Design review of a minibinder against ribosomal protein uL6

A helical glutamine stood out in the site on large ribosomal subunit protein uL6 from Methylobacillus flagellatus, meeting both the first helix and the first strand of the 63-residue starting minibinder. All structures and binding effects described here were computed, not measured.

Target sequence: MSRVAKNPVAIPAKVEVVLSSDNIAVSGPLGKLSLPLSGDVAIERDGDNLTFAAASESQHARAMSGTLRSLVFNMVTGVSQGFTRKLTLLGVGYKAQAQGANLNLDLGFSHPVSHKMPDGVTVQTPSPTEIVLTGADKQVVGQVAAQIRAYRAPEPYKGKGVRYADEVVIIKETKKK

Starting binder: DIYDYYEYLRPEAFRRGYDQLYFAPTQDDAYLIRLERDGEEYEFYREGSLEEAAEFLEDFLNQ

In silico complex, binder last:
């Protein structure tokens, strides 16, 4: 049983929704997103709300209705408020510098790393150890954040690497008590 | 290639209630896989080939 499928998604005043049999499109101050639809889930608009229901009694259709609601909620949130992921660098000599759509990284390799932002993602480096990624599409922002972190994910002993700012890194050190 | 597995596995993750799937190669011949569901985060580090990492993710999703 899906835990989110029957909760409606509210449509903020500045967000426009265009719903068809095979597509849902949302637009707002921060951009436009669309998602192709399958026949497994029915979406209905009721005033300022979108409701989601499984198109059949199958367990698959019920699970898809909850996922679709979450995706649409993220789309509405993204075009109205946006999504931000922050990364921090820990390590001597590790630094990041945004230059337009490119993020240049020194991560202790024999060569610098350069990563180009996908369309719709803005990168900023407020300090040499901080990276801020912003965009309307939560999936795209999260994927590029994961790619950047993967260049040198935090190691378990001193936590050196690129980490999400809200990440809890478990450090494996022998400490005397 | 990683694009083909990502397109195949993302709908499978959605069917299990995961609204985000991130799949990134590392510099160490490994893959980081991240799934999100209702604000809960699951992360896997898988040494080996792309095919092995994709098979692990598929097995995890089918549990």

Each variant was built on and compared with the reference, meaning the best design so far. Edited residues belong to the binder, and their contact partners to the target.

1. The first variant changed phenylalanine 14 to leucine and phenylalanine 23 to serine. Phe14, in helix 1, lay against target Thr67 and Leu71, while Phe23, in strand 1, hydrogen-bonded to Gln143 through its backbone. The predicted call was greatly enhanced binding, and this became the reference. Leu14 kept the old contacts and added Met64, and Ser23 kept the backbone bond. Leucine may fit this largely nonpolar patch better, but neither edit was tested alone.

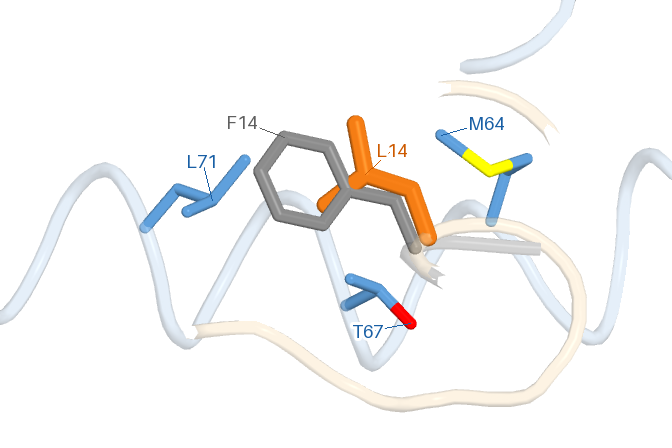
Phenylalanine 14 to leucine, with the old side chain gray, the new one orange, and target Met64, Thr67 and Leu71 blue. Each close-up shows one of several predicted models, with close polar atoms joined by dashes; some don't hold up in repeat predictions, and the text doesn't count them.

2. Leucine 21 to asparagine came with tyrosine 22 to aspartate, both in strand 1. The Leu21 backbone bonded to target Gln139, and Tyr22 covered Gln139, Gly142 and Gln143. According to the prediction, the pair made the binder far worse at holding the target. No reliable pose emerged. Losing a ring that filled the space over a glycine was one plausible cause.

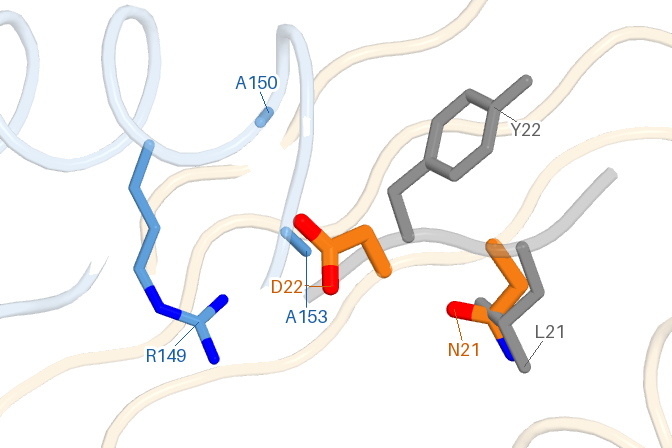
Leucine 21 to asparagine and tyrosine 22 to aspartate, with the old binder overlaid on the new pose near target Arg149, Ala150 and Ala153.

3. Arginine 34 to valine replaced a strand 2 residue that rested on target Tyr164, close to the like-charged Arg85 and Arg149. The predicted binding outlook was neutral, and the reference stayed. Val34 only grazed Tyr164, so lost packing may have offset any relief from repulsion.

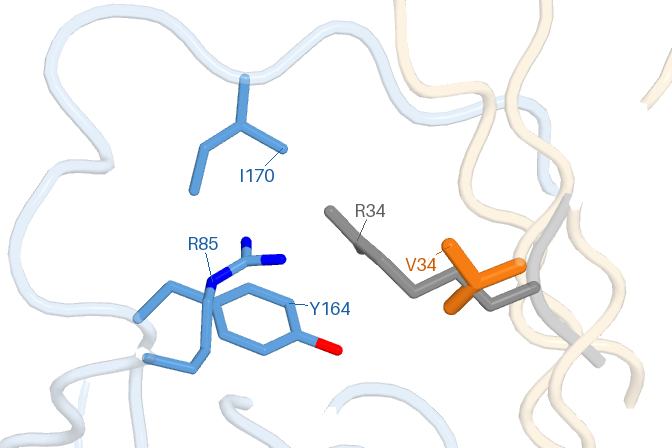
Arginine 34 to valine beside target Arg85, Tyr164 and Ile170.

4. Glutamine 27 to tryptophan was paired with glutamate 43 to aspartate. Gln27, in a loop, touched target Phe109 and Tyr151, and Glu43, in strand 3, formed a salt bridge with Arg149. The variant showed sharply reduced predicted binding. It could not be placed with confidence, and either the bulky ring or the shorter acid could have been responsible.

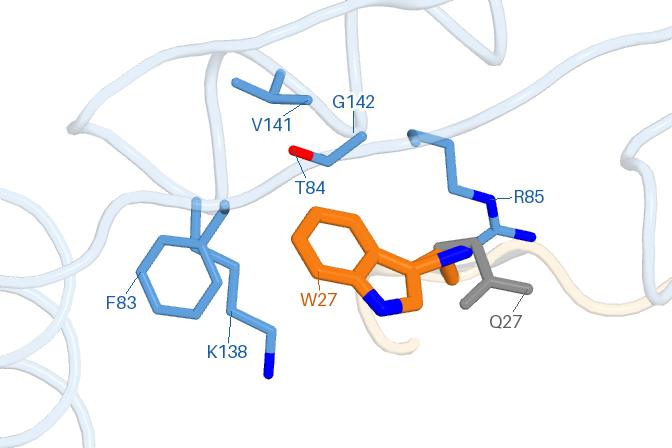
Glutamine 27 to tryptophan, with the old binder overlaid on the new pose near target Phe83, Arg85 and Lys138.

5. Arginine 15 to glutamate was combined with arginine 34 to valine. Arg15, in helix 1, lay on target His60 and Met64, and Arg34 on Tyr164. When both edits were introduced, modelled binding improved, and the variant became the reference. Glu15 packed against His60 and hydrogen-bonded to it, while Val34 made little contact. Since the valine alone had been neutral, the gain probably came from giving the histidine an acidic partner.

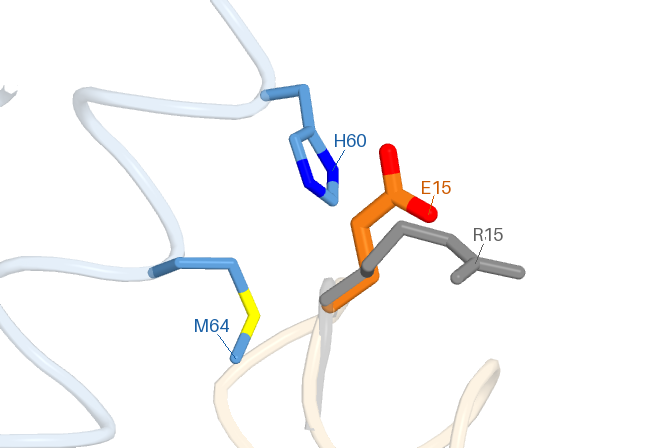
Arginine 15 to glutamate beside target His60 and Met64.

6. Leucine 14 to phenylalanine came with leucine 21 to phenylalanine. Leu14 sat against target Met64, Thr67 and Leu71, and the Leu21 backbone bonded to Gln139. What the pair produced was weaker predicted binding. Both phenylalanines kept those contacts, so reaching Met64 was not unique to leucine. Hydrogen bonds from binder Arg10 to Gln139 and binder Asp19 to Ser70 disappeared, suggesting that the added bulk disturbed neighbouring residues.

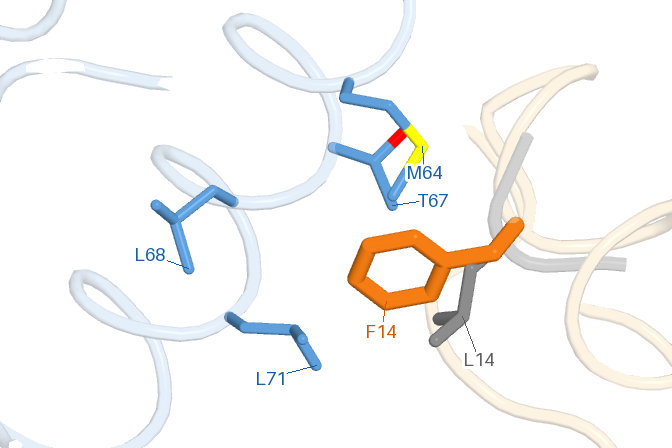
Leucine 14 to phenylalanine among target Met64, Thr67, Leu68 and Leu71.

7. Tyrosine 22 to valine was joined by leucine 32 to phenylalanine. Tyr22 covered target Gln139, Gly142 and Gln143, while Leu32, in strand 2, touched Ala146, Arg149 and Ala150. The predicted call was greatly reduced binding. Val22 traded Gln139 for Ala146, and Phe32 traded Ala150 for Tyr164. The original shapes probably matched this target helix better, though the two effects could not be separated.

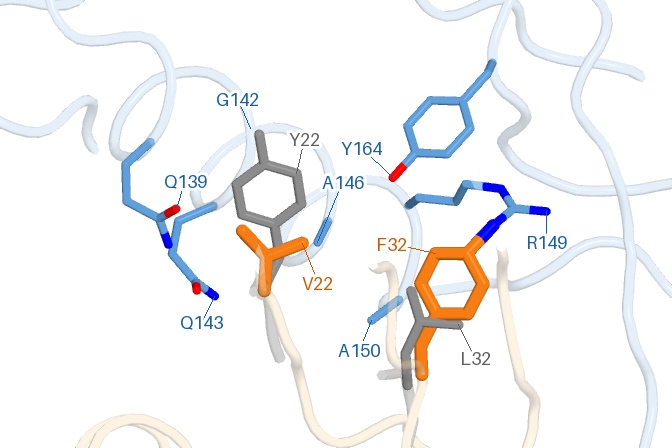
Tyrosine 22 to valine and leucine 32 to phenylalanine, with target Gln139, Gly142, Ala146, Ala150 and Tyr164.

8. Tyrosine 22 to threonine accompanied glutamate 41 to tyrosine. Tyr22 lay over target Gly142 and the nearby glutamines, and Glu41, in strand 3, formed a salt bridge with Arg85. The prediction made this binder far worse at holding the target. The pose shifted, and Thr22 did not reach Gln139. Tyr41 hydrogen-bonded to Arg85 and, backbone to backbone, to Ile170, which apparently could not make up for the missing ring, the missing charge or both.

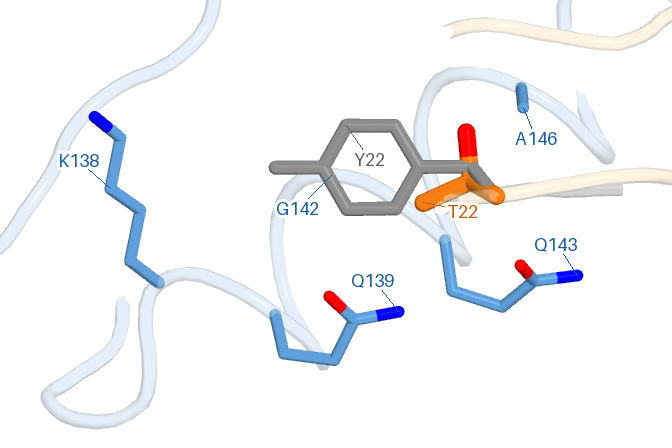
Tyrosine 22 to threonine beside target Gln139, Gly142 and Gln143.

9. Serine 23 to phenylalanine and valine 34 to arginine restored two starting residues. The Ser23 backbone bonded to target Gln143, and Val34 brushed Tyr164. The computed outlook was neutral, leaving the reference in place. Phe23 kept the backbone bond, and Arg34 regained both its packing and its like-charged neighbours. Neither side chain seemed decisive, which pointed indirectly to Leu14 as the source of the first variant's gain.

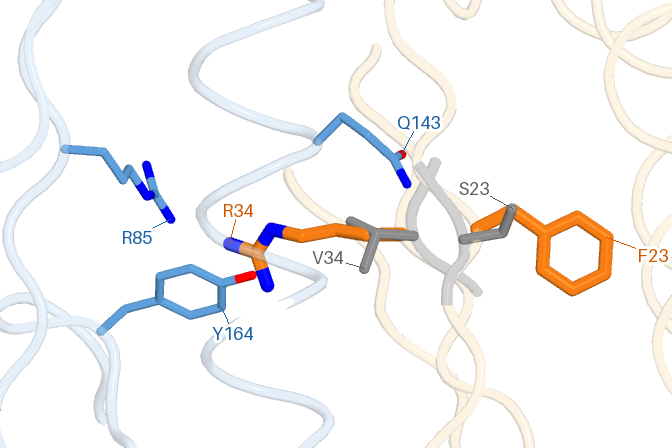
Serine 23 to phenylalanine and valine 34 to arginine, with target Arg85, Gln143 and Tyr164.

10. Tyrosine 6 to leucine altered a helix 1 residue with no lasting target contact in the reference. The variant showed improved predicted binding and became the reference. Leu6 only skimmed target Gln143, so the contacts did not explain the gain.

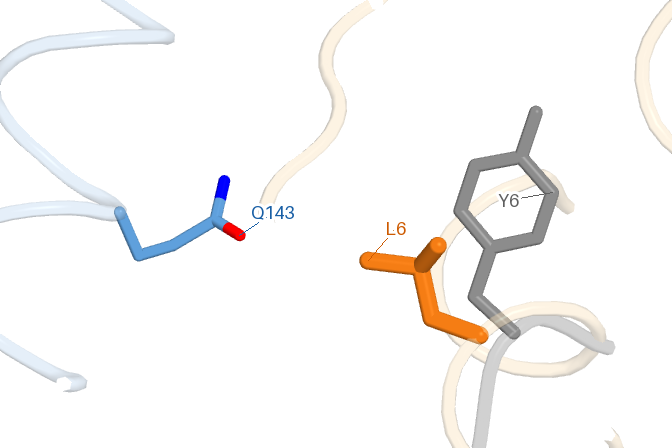
Tyrosine 6 to leucine near target Gln143.

11. Arginine 37 to valine came with aspartate 38 to phenylalanine. Arg37, in strand 2, had no consistent partner, and Asp38, in the following loop, scarcely reached target Val4. With these edits in the reference, modelled binding was severely weakened, and no dependable pose remained. The old contacts offered no explanation, although making two charged residues hydrophobic might have unsettled the turn.

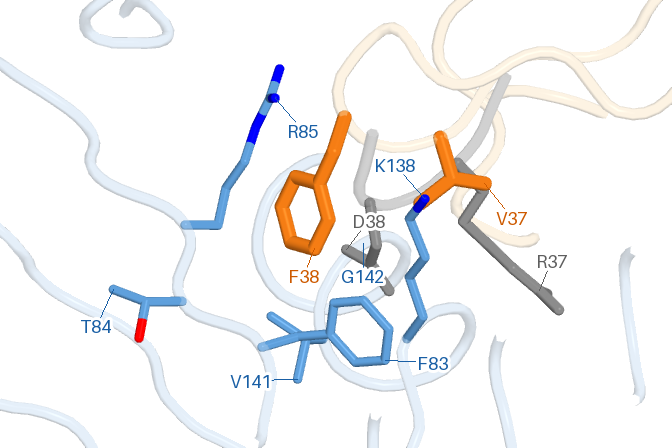
Arginine 37 to valine and aspartate 38 to phenylalanine, with the old binder overlaid on the new pose near target Phe83, Arg85 and Lys138.

12. Proline 25 to valine changed a strand 1 residue in glancing contact with target Ala150. The edit produced weaker predicted binding. Val25 remained peripheral, but binder Gln27 lost Tyr151, and binder Leu32 lost Arg149 and Ala150. Proline's restricted backbone may have held those residues in position.

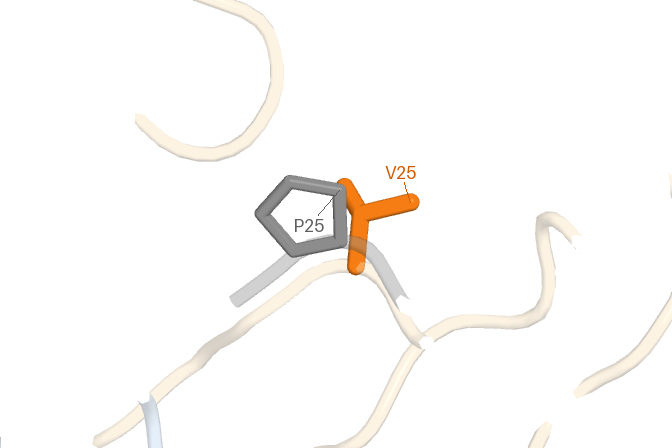
Proline 25 to valine, with no target residue near enough to draw.

13. Leucine 32 to phenylalanine was paired with glutamate 43 to tyrosine. Leu32 touched target Ala146, Arg149 and Ala150, while Glu43 bridged to Arg149 and hydrogen-bonded to Tyr164. The predicted call was reduced binding. Phe32 again exchanged Ala150 for Tyr164, and Tyr43 bonded to Arg85 while lying against Tyr164 and Glu167. The lost salt bridge, a poorer fit over the alanines, or both could account for the decline.

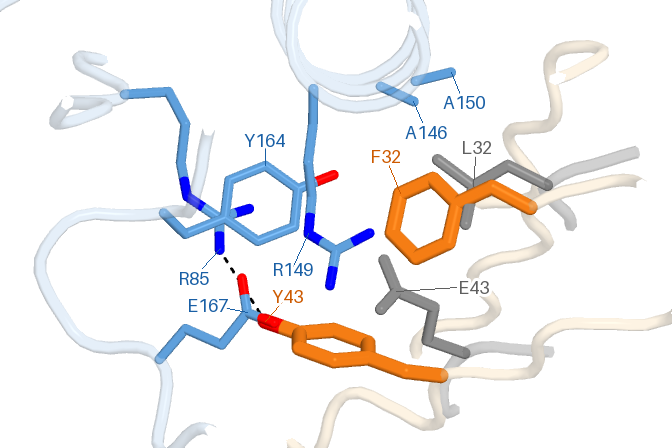
Leucine 32 to phenylalanine and glutamate 43 to tyrosine, with target Arg85, Arg149, Ala150, Tyr164 and Glu167.

14. Aspartate 19 to methionine replaced a strand 1 residue that rested on target Ser70 and Leu71 and hydrogen-bonded to Asn74. According to the prediction, the binder became far worse at holding the target. Met19 added Thr67 but lost the Asn74 bond, and binder Leu14 and Glu15 lost the Met64 contact and His60 bond, respectively. The short acid probably anchored this side of the interface.

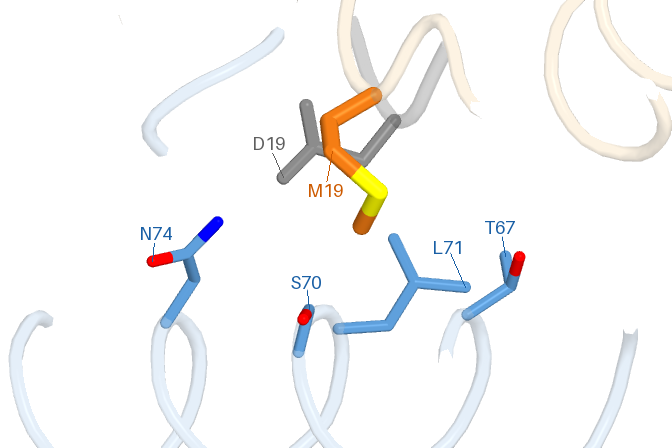
Aspartate 19 to methionine beside target Thr67, Ser70, Leu71 and Asn74.

15. Glutamine 20 to aspartate changed the next strand residue, which lay along target Lys138 and bonded to the Gln139 backbone. The predicted outlook was strongly negative, with no trustworthy pose. Despite the nearby lysine, an acid apparently could not replace glutamine's longer, neutral side chain.

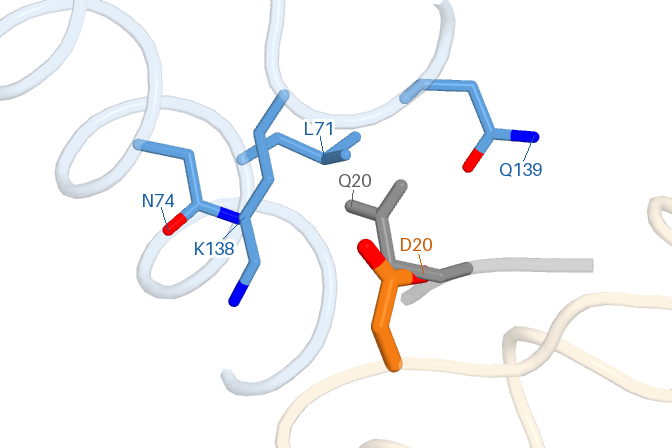
Glutamine 20 to aspartate with target Leu71, Asn74, Lys138 and Gln139.

16. Aspartate 19 to serine came with alanine 24 to proline. Asp19 engaged target Ser70, Leu71 and Asn74, and Ala24, also in strand 1, touched Gln147. The variant showed greatly reduced predicted binding, and its placement was uncertain. Serine may have been too short for Asn74, or proline, which lacks a backbone amide hydrogen, may have distorted the strand.

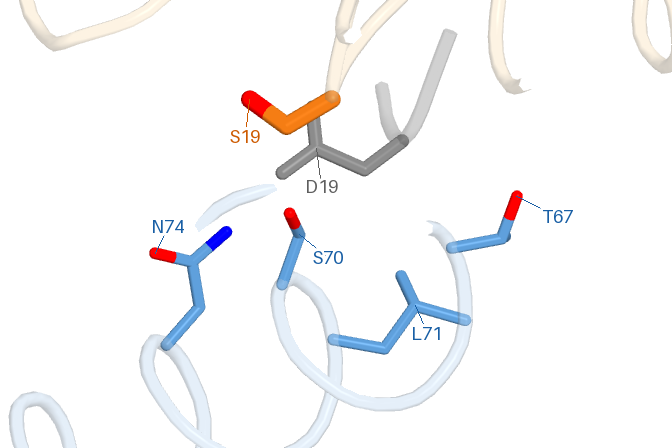
Aspartate 19 to serine beside target Thr67, Ser70, Leu71 and Asn74.

The best design was variant 10, which carried tyrosine 6 to leucine, phenylalanine 14 to leucine, arginine 15 to glutamate, phenylalanine 23 to serine and arginine 34 to valine. It had a confidently modelled interface and far better predicted binding than the start.

Final binder: DIYDYLEYLRPEALERGYDQLYSAPTQDDAYLIVLERDGEEYEFYREGSLEEAAEFLEDFLNQ

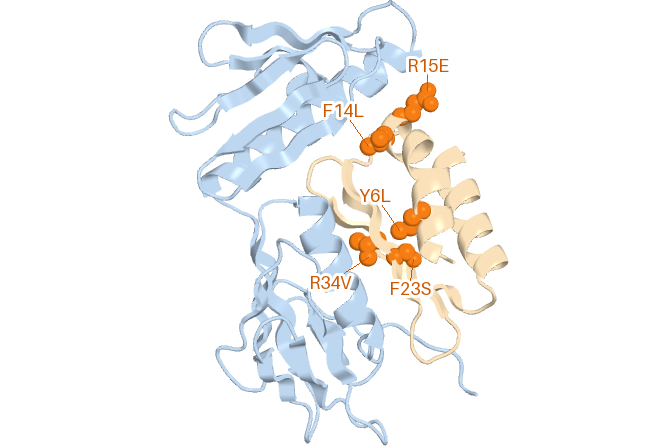
The final complex, with the target pale blue, the binder pale orange and side chains that differ from the start as orange spheres.

The predictions favored an interface built around binder strand 1: a short acid at 19 facing target Asn74, glutamine at 20 along Lys138, tyrosine at 22 over Gly142, and backbone bonds from 21 and 23 to Gln139 and Gln143. In helix 1 they favored glutamate at 15 for His60, leucine at 6 and probably leucine at 14. Binder Gln27, Leu32 and the glutamates at 41 and 43, which paired with target arginines, looked worth keeping, although each was changed only alongside another edit. Positions 23 and 34 appeared tolerant. The predictions argued against methionine at 19, aspartate at 20 and valine in place of Pro25, and, on the evidence of paired edits, against small residues at 22, a ring at 32 or hydrophobic residues at 37 and 38.